Side-chain changes in a minibinder against a Bacilli hydrolase

The target is a hydrolase from Bacilli, possibly one domain of a larger protein.

Target sequence: MLKRSDAFFVLVDVQGKLAYQIHESLSLIRHLKALIQSLQKLDIPIIVLEQYPKGLGPTIAELARELNDYTPIEKITFNGCFTPAFIDEIAKTGRNQAIVAGIEAHVCVYQTVCGLLENGYSVDVITDGISSRTAANKLIGIERMKDAGAKMSSTEMALFELMVRADEPMNKDVIQIIKKLL

Starting binder: SNESAKAARRAVLSKIIDPLMDIAMKLMFRLIDAKAKLDPNSEEGKKLKKKIDDKQIAVFNIMVELSQIYNQ

Backbone model:
């Protein structure tokens, strides 16, 4: 189960025009915005990956503006764990529980999840925070990540695990963010 | 209301909402293209990037509102 003191979040490659061309892009972006807002209120470290941003553009404005510290790690690898700066940034958190979302579910998300598992991290995949250009490839990515040992979760499920109790002051703000997604 | 009435409402709304959504998507892509042409190191480029980012966010919010009307 996710613990507030041991979790970190990885946002994978939500960049450029592709972010608006993926299956259910509006719902995805709404969930990712809520997830970023909530995780920051819960003091969860956020690591942002960007694939070749010179060619693919930066993380989309709707998400970048929500980040307290927008400092992306640029990569040209599909598996983010082959990028030393990413591994170093995770190590700085001292945390062992990866929460993963982004695009595409069957490419960079899938390969990075496999890389995190191979490096000894637990992985919770936020299924309403991932997608691909087709629903079929999203489902294939999900099935392969499950087979690799990742836990499938959702925005709401992960946030309630991290909150534990309804009565903490910060949890009231997070619950309100979740309600706006409905 | 029943499922037949909901289907009729969606058919009427799609004739209005779908063209508006197409326009919004085309505008989003034009904003992305315009931003990619900016000099990221110039002060003018930084100012325009901020204005374009604000407009992208506004267009996204319109797309969400159109989607919500369509499903009501």

The site is mostly helical, with exposed Tyr20, Leu26, Ile29 and Ala61 among the charged Lys17, Arg30, Glu62 and Arg65. The binder's first helix lies against target Lys17, Tyr20 and Gln21, and its second runs from target Leu26 to Arg65. All structures and outcomes here are computed predictions, not measurements. Each mutant alters only the binder and is compared with the current lead, initially the starting design.

Mutant 1 changes methionine 21 to phenylalanine, isoleucine 32 to aspartate, aspartate 33 to tryptophan and isoleucine 57 to tyrosine. The calculation strongly disfavors it and finds no reliable pose. In the lead, Ile32 rests on target Lys17 and Tyr20, and Asp33 pairs with that lysine. Putting charge in the packed position and removing it from the salt bridge plausibly hurts, though no single change can be blamed.

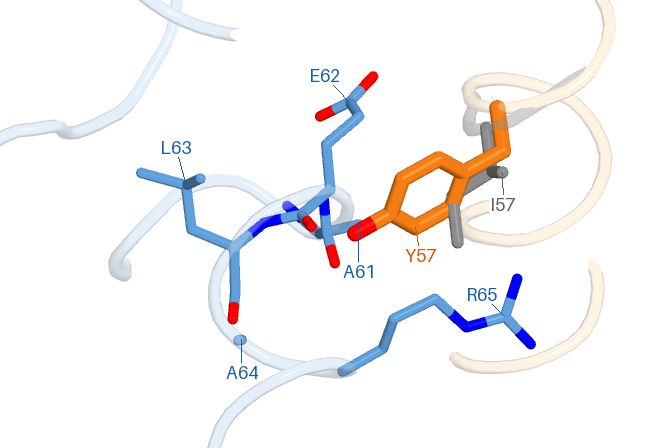
Isoleucine 57 to tyrosine, overlaid on the lead's pose near target Ala61, Glu62 and Arg65, with the old side chain gray, the new one orange and target residues blue. Throughout, dashed lines are the polar contacts of just the one model drawn; some don't hold up in repeat predictions, and the text doesn't count them.

Mutant 2 changes aspartate 53 to glycine, aspartate 54 to valine, glutamine 56 to threonine and phenylalanine 60 to alanine, all in helix 2. The predicted effect is strongly negative, and placement becomes uncertain. Alanine cannot match the ring's reach across target Leu26, Ile29 and Glu62, while valine cannot form a salt bridge with target Arg65.

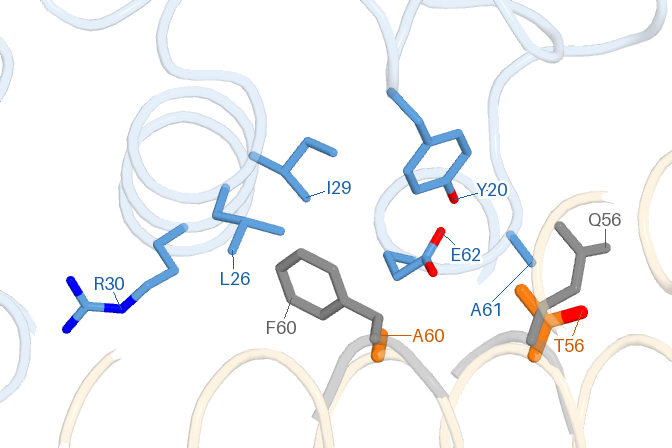
Phenylalanine 60 to alanine and glutamine 56 to threonine, overlaid near target Tyr20, Leu26 and Ile29.

Mutant 3 changes methionine 28 to isoleucine, phenylalanine 29 to tyrosine, aspartate 53 to isoleucine and aspartate 54 to glutamine. It is far inferior by the score, with no dependable docking. The first pair reshapes residues lying on target Lys17, Tyr20 and Gln21. The second removes two negative charges, including the partner of target Arg65. Either could contribute.

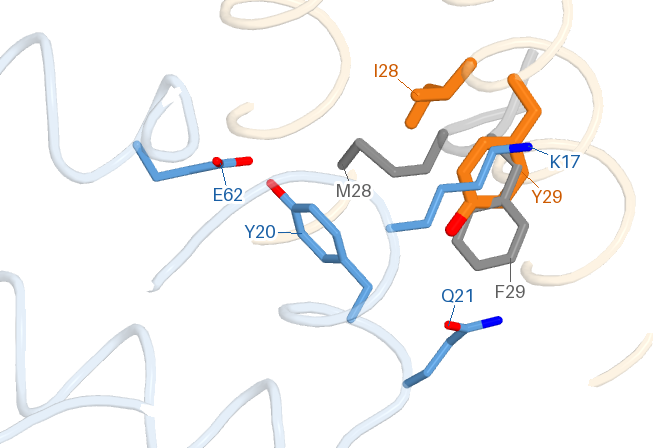
Phenylalanine 29 to tyrosine and methionine 28 to isoleucine, overlaid near target Lys17, Tyr20 and Gln21.

Mutant 4 changes aspartate 53 to glutamate, glutamine 56 to arginine, isoleucine 57 to methionine and phenylalanine 60 to tyrosine. Predicted affinity falls sharply, and the pose is unresolved. The added hydroxyl may be poorly accommodated where Phe60 meets target Leu26 and Ile29, and flexible methionine may fit less snugly against target Ala61.

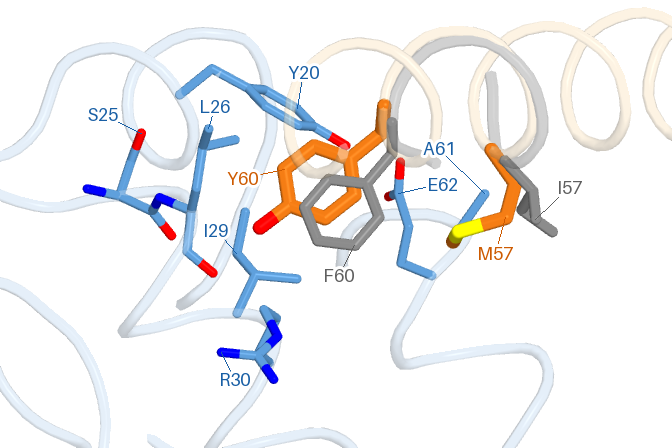
Phenylalanine 60 to tyrosine and isoleucine 57 to methionine, overlaid near target Leu26, Ile29 and Ala61.

Mutant 5 changes phenylalanine 29 to glutamine, isoleucine 32 to methionine, aspartate 53 to glutamate and isoleucine 57 to phenylalanine. The set is predicted to be very harmful and yields no trustworthy complex. Helix 1 loses the ring covering target Lys17 and Gln21, while helix 2 gains one that may crowd target Ala61, Glu62 and Arg65.

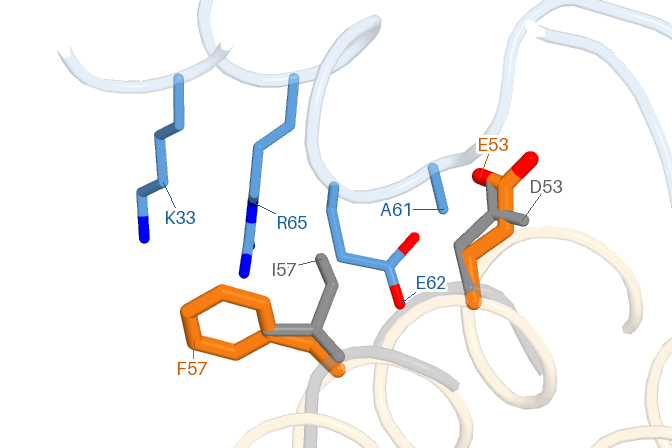
Isoleucine 57 to phenylalanine and aspartate 53 to glutamate, overlaid near target Ala61, Glu62 and Arg65.

Mutant 6 changes phenylalanine 29 to proline, aspartate 33 to asparagine, isoleucine 57 to glutamate and phenylalanine 60 to lysine. It is heavily disfavored by the calculation, which cannot settle on an arrangement. Proline tends to break helices, asparagine gives up the charge pairing with target Lys17, and two hydrophobic anchors become charged.

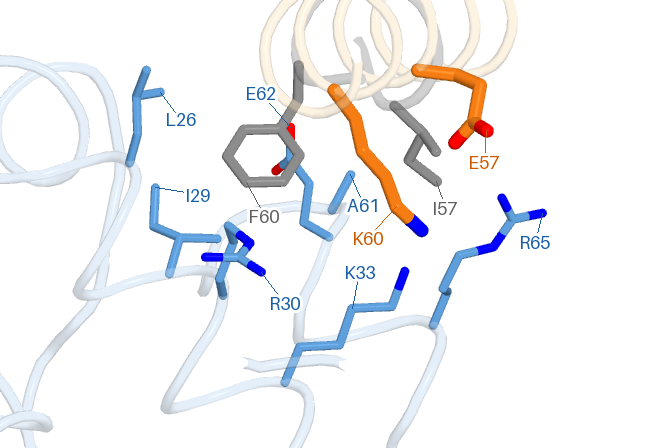
Phenylalanine 60 to lysine and isoleucine 57 to glutamate, overlaid near target Leu26, Ile29 and Glu62.

Mutant 7 changes only isoleucine 57 to tyrosine, in helix 2. Predicted affinity drops steeply. Isoleucine packs against target Ala61, Glu62 and Arg65. Tyrosine keeps Arg65 and reaches target Lys33, hydrogen bonding to it, but leaves Ala61 and Glu62. Binder Phe29 also picks up target Tyr20. These gains apparently cannot replace the compact fit, and this change could by itself account for much of the loss in mutant 1.

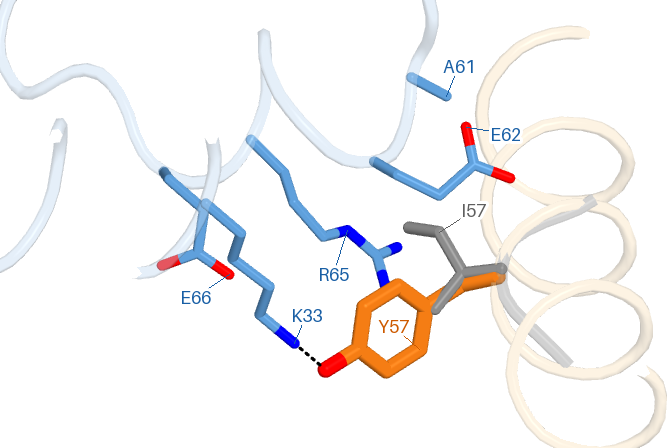
Isoleucine 57 to tyrosine, with target Lys33, Ala61, Glu62 and Arg65.

Mutant 8 changes methionine 28 to lysine, isoleucine 57 to glutamate, phenylalanine 60 to valine and valine 64 to glutamine. By the score it is much inferior, and no credible pose emerges. All four are nonpolar contacts in the lead, stretching from target Tyr20 to Arg30 and Arg65. Making three polar and shrinking the fourth probably strips away too much packing.

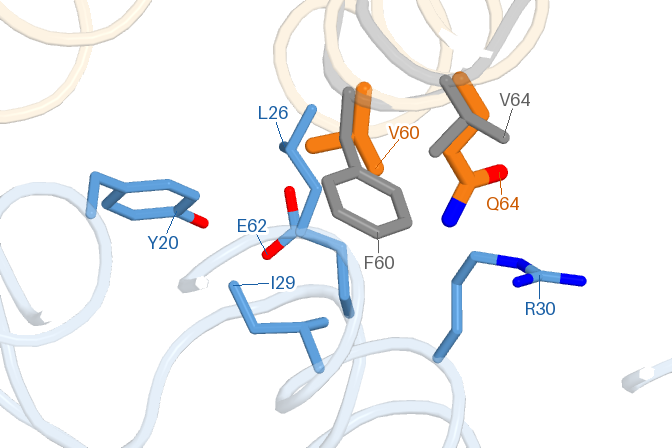
Phenylalanine 60 to valine and valine 64 to glutamine, overlaid near target Leu26, Ile29 and Arg30.

Mutant 9 changes tyrosine 70 to lysine, near the end of helix 2. The predicted effect is positive. Neither side chain touches the target consistently, although binder Gln56 now packs against target Ala61. Lysine may suit an exposed helical position better, but the contacts do not explain the gain. This becomes the current lead, and Lys70 is carried forward.

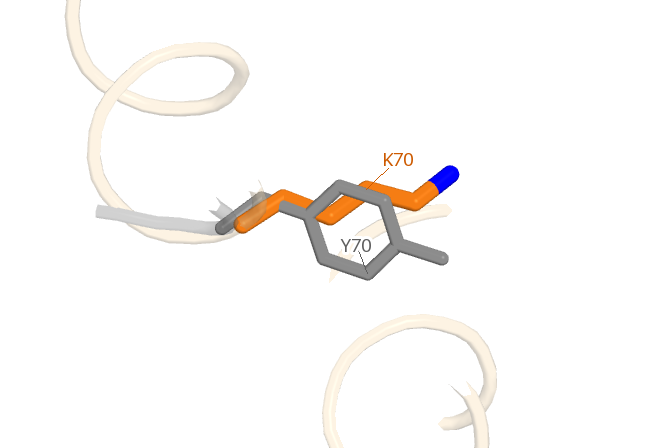
Tyrosine 70 to lysine, with no target residue close enough to draw.

Mutant 10 changes phenylalanine 60 to leucine. The calculation strongly disfavors it and no longer places the binder with confidence. In the current lead this helix 2 ring spans target Leu26, Ile29, Arg30 and Glu62. Leucine is also hydrophobic, so the loss suggests that the ring's size and flat shape matter.

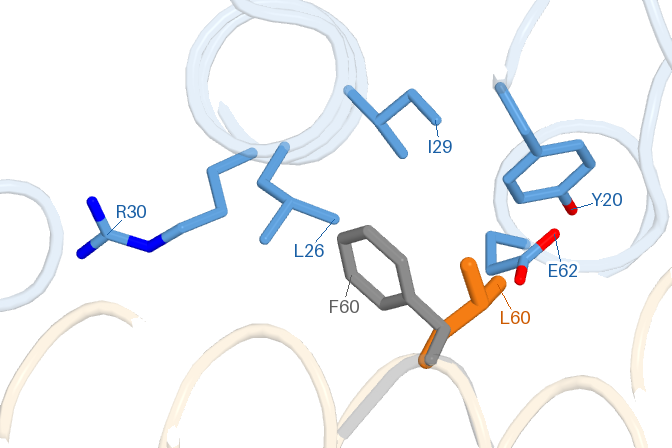
Phenylalanine 60 to leucine, overlaid near target Leu26, Ile29, Arg30 and Glu62.

Mutant 11 changes lysine 35 to arginine, in helix 1. It is predicted to be harmless, with no clear benefit. Lysine only grazes target Pro58 and Ala61, and arginine grazes Pro58 alone. Keeping the charge at such a peripheral position seems to matter little, and the lead retains Lys35.

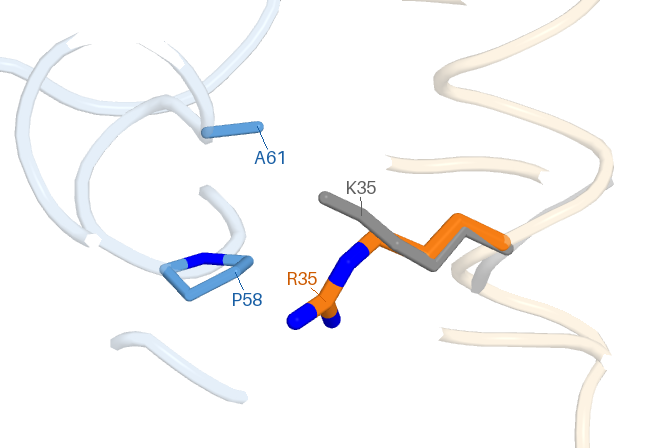
Lysine 35 to arginine, with target Pro58 and Ala61.

Mutant 12 changes isoleucine 32 to glutamate, glutamine 56 to methionine, phenylalanine 60 to leucine and methionine 63 to phenylalanine. Predicted affinity falls far, leaving no reliable binding mode. Leu60 is already damaging alone, and a new ring at position 63, which faces target Leu26, does not rescue this combination. Glutamate also puts charge where Ile32 meets target Tyr20.

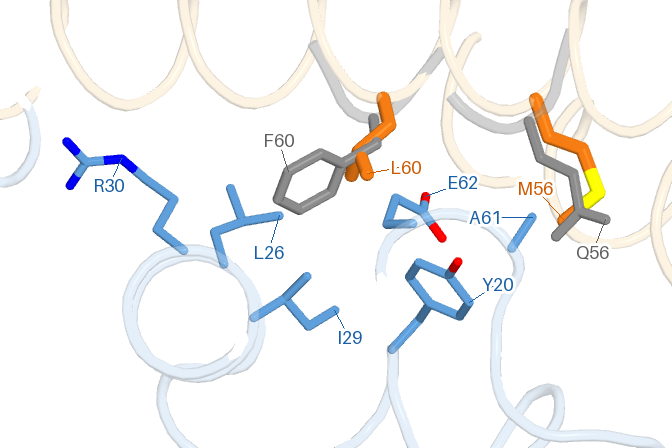
Phenylalanine 60 to leucine and glutamine 56 to methionine, overlaid near target Tyr20, Leu26 and Ala61.

Mutant 13 changes methionine 28 to glutamine, isoleucine 32 to valine, aspartate 54 to glutamate and isoleucine 57 to serine. The predicted effect is severely negative, and the docking is uncertain. Glutamate preserves the charge facing target Arg65, but the other changes reduce the nonpolar surface offered to target Tyr20 and Ala61, a likely cause.

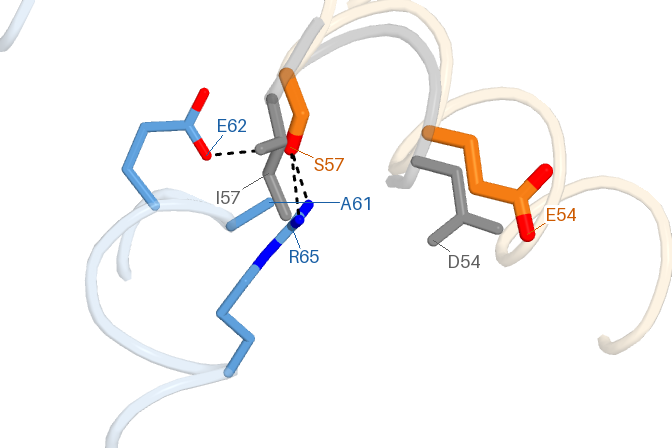
Isoleucine 57 to serine and aspartate 54 to glutamate, with target Ala61, Glu62 and Arg65.

Mutant 14 changes aspartate 22 to alanine, lysine 50 to aspartate, glutamine 56 to glutamate and serine 67 to glutamate. It is superior by the score. Position 22 stays off the interface, position 50 still only brushes target Arg65, and Glu56 keeps the contact with target Ala61. Glu67 packs on target Leu26, which serine scarcely reached. Binder Ile32 gains target Gly16, and binder Met63 gains target Tyr20. Broader packing and less positive charge near Arg65 may both help, but no change is isolated. All four enter the current lead.

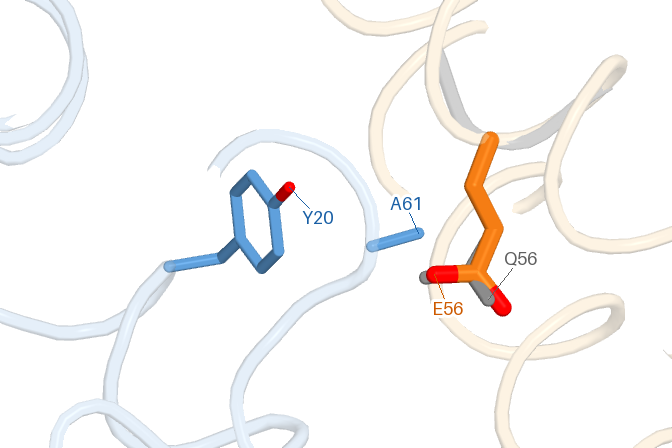
Glutamine 56 to glutamate, with target Tyr20 and Ala61.

Mutant 15 changes phenylalanine 60 to leucine in this new lead. The calculation disfavors it, though less severely than in mutant 10. Leucine keeps target Glu62 but loses Leu26, Ile29 and Arg30. Binder Phe29 and Met63 release target Tyr20, and binder Ile32 releases target Gly16. A new backbone hydrogen bond between binder Asp50 and target Arg65 does not compensate. The ring appears to help seat both helices.

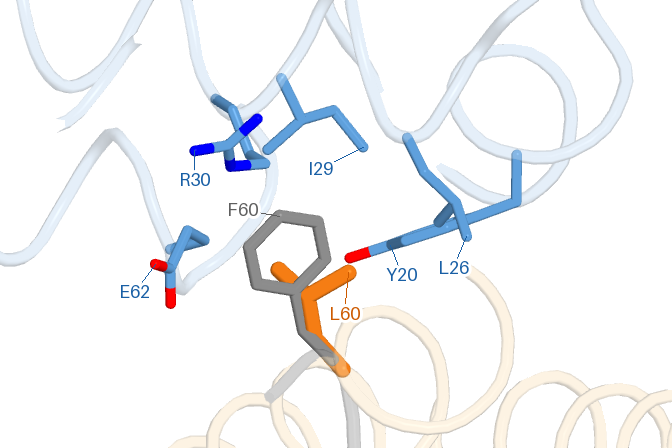
Phenylalanine 60 to leucine, with target Tyr20, Leu26, Ile29, Arg30 and Glu62.

Mutant 16 changes methionine 28 to tyrosine, phenylalanine 29 to aspartate, aspartate 53 to glutamate and glutamate 56 to glutamine. It is predicted to be very harmful. Tyr28 stays on target Tyr20 and hydrogen bonds to target Glu62, Gln56 hydrogen bonds to both, and Glu53 adds a salt bridge with target Arg65. However, Asp29 makes none of the old ring's contacts with target Lys17, Tyr20 and Gln21, and binder Met21, Met25 and Ile32 each lose some packing. The new polar bonds seem a poor exchange for that surface.

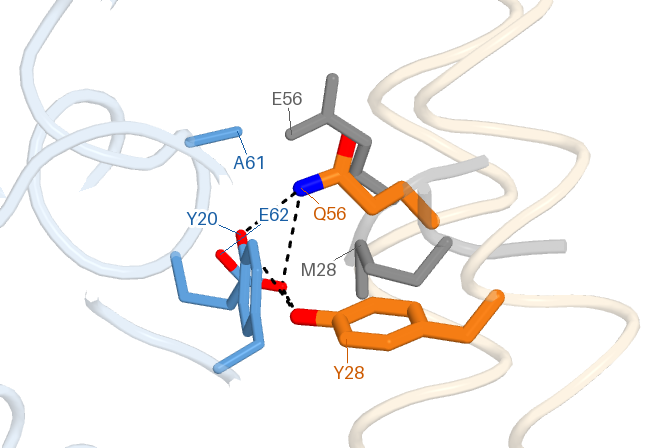
Methionine 28 to tyrosine and glutamate 56 to glutamine, with target Tyr20, Ala61 and Glu62.

The best design is mutant 14, which differs from the start by Ala22, Asp50, Glu56, Glu67 and Lys70. It is far superior to the start by the score, and its interface is predicted with confidence.

Final binder: SNESAKAARRAVLSKIIDPLMAIAMKLMFRLIDAKAKLDPNSEEGKKLKDKIDDKEIAVFNIMVELEQIKNQ

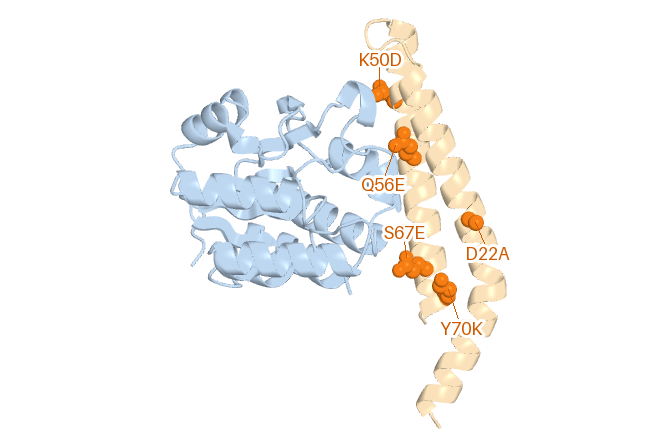
The final complex, with the target pale blue, the binder pale orange and side chains that differ from the start as orange spheres.

Against this target, the predictions favor a continuous nonpolar face with acidic residues at its edges. Single changes give the clearest evidence: binder position 60 prefers phenylalanine to leucine across target Leu26, Ile29, Arg30 and Glu62, and position 57 prefers compact isoleucine to tyrosine against target Ala61, Glu62 and Arg65.

Support for the rest comes from modelled contacts and grouped changes. Binder Met25, Met28, Phe29, Ile32 and Met63 gather around target Tyr20. Binder Met21 and Glu67 meet target Leu26, and Val64 meets target Arg30. Binder Asp33 and Asp54 pair with target Lys17 and Arg65, respectively. The predicted gains come from changes at or beyond the rim that leave this core intact. The calculations argue against shrinking or charging the core residues, or trading their packing for extra hydrogen bonds.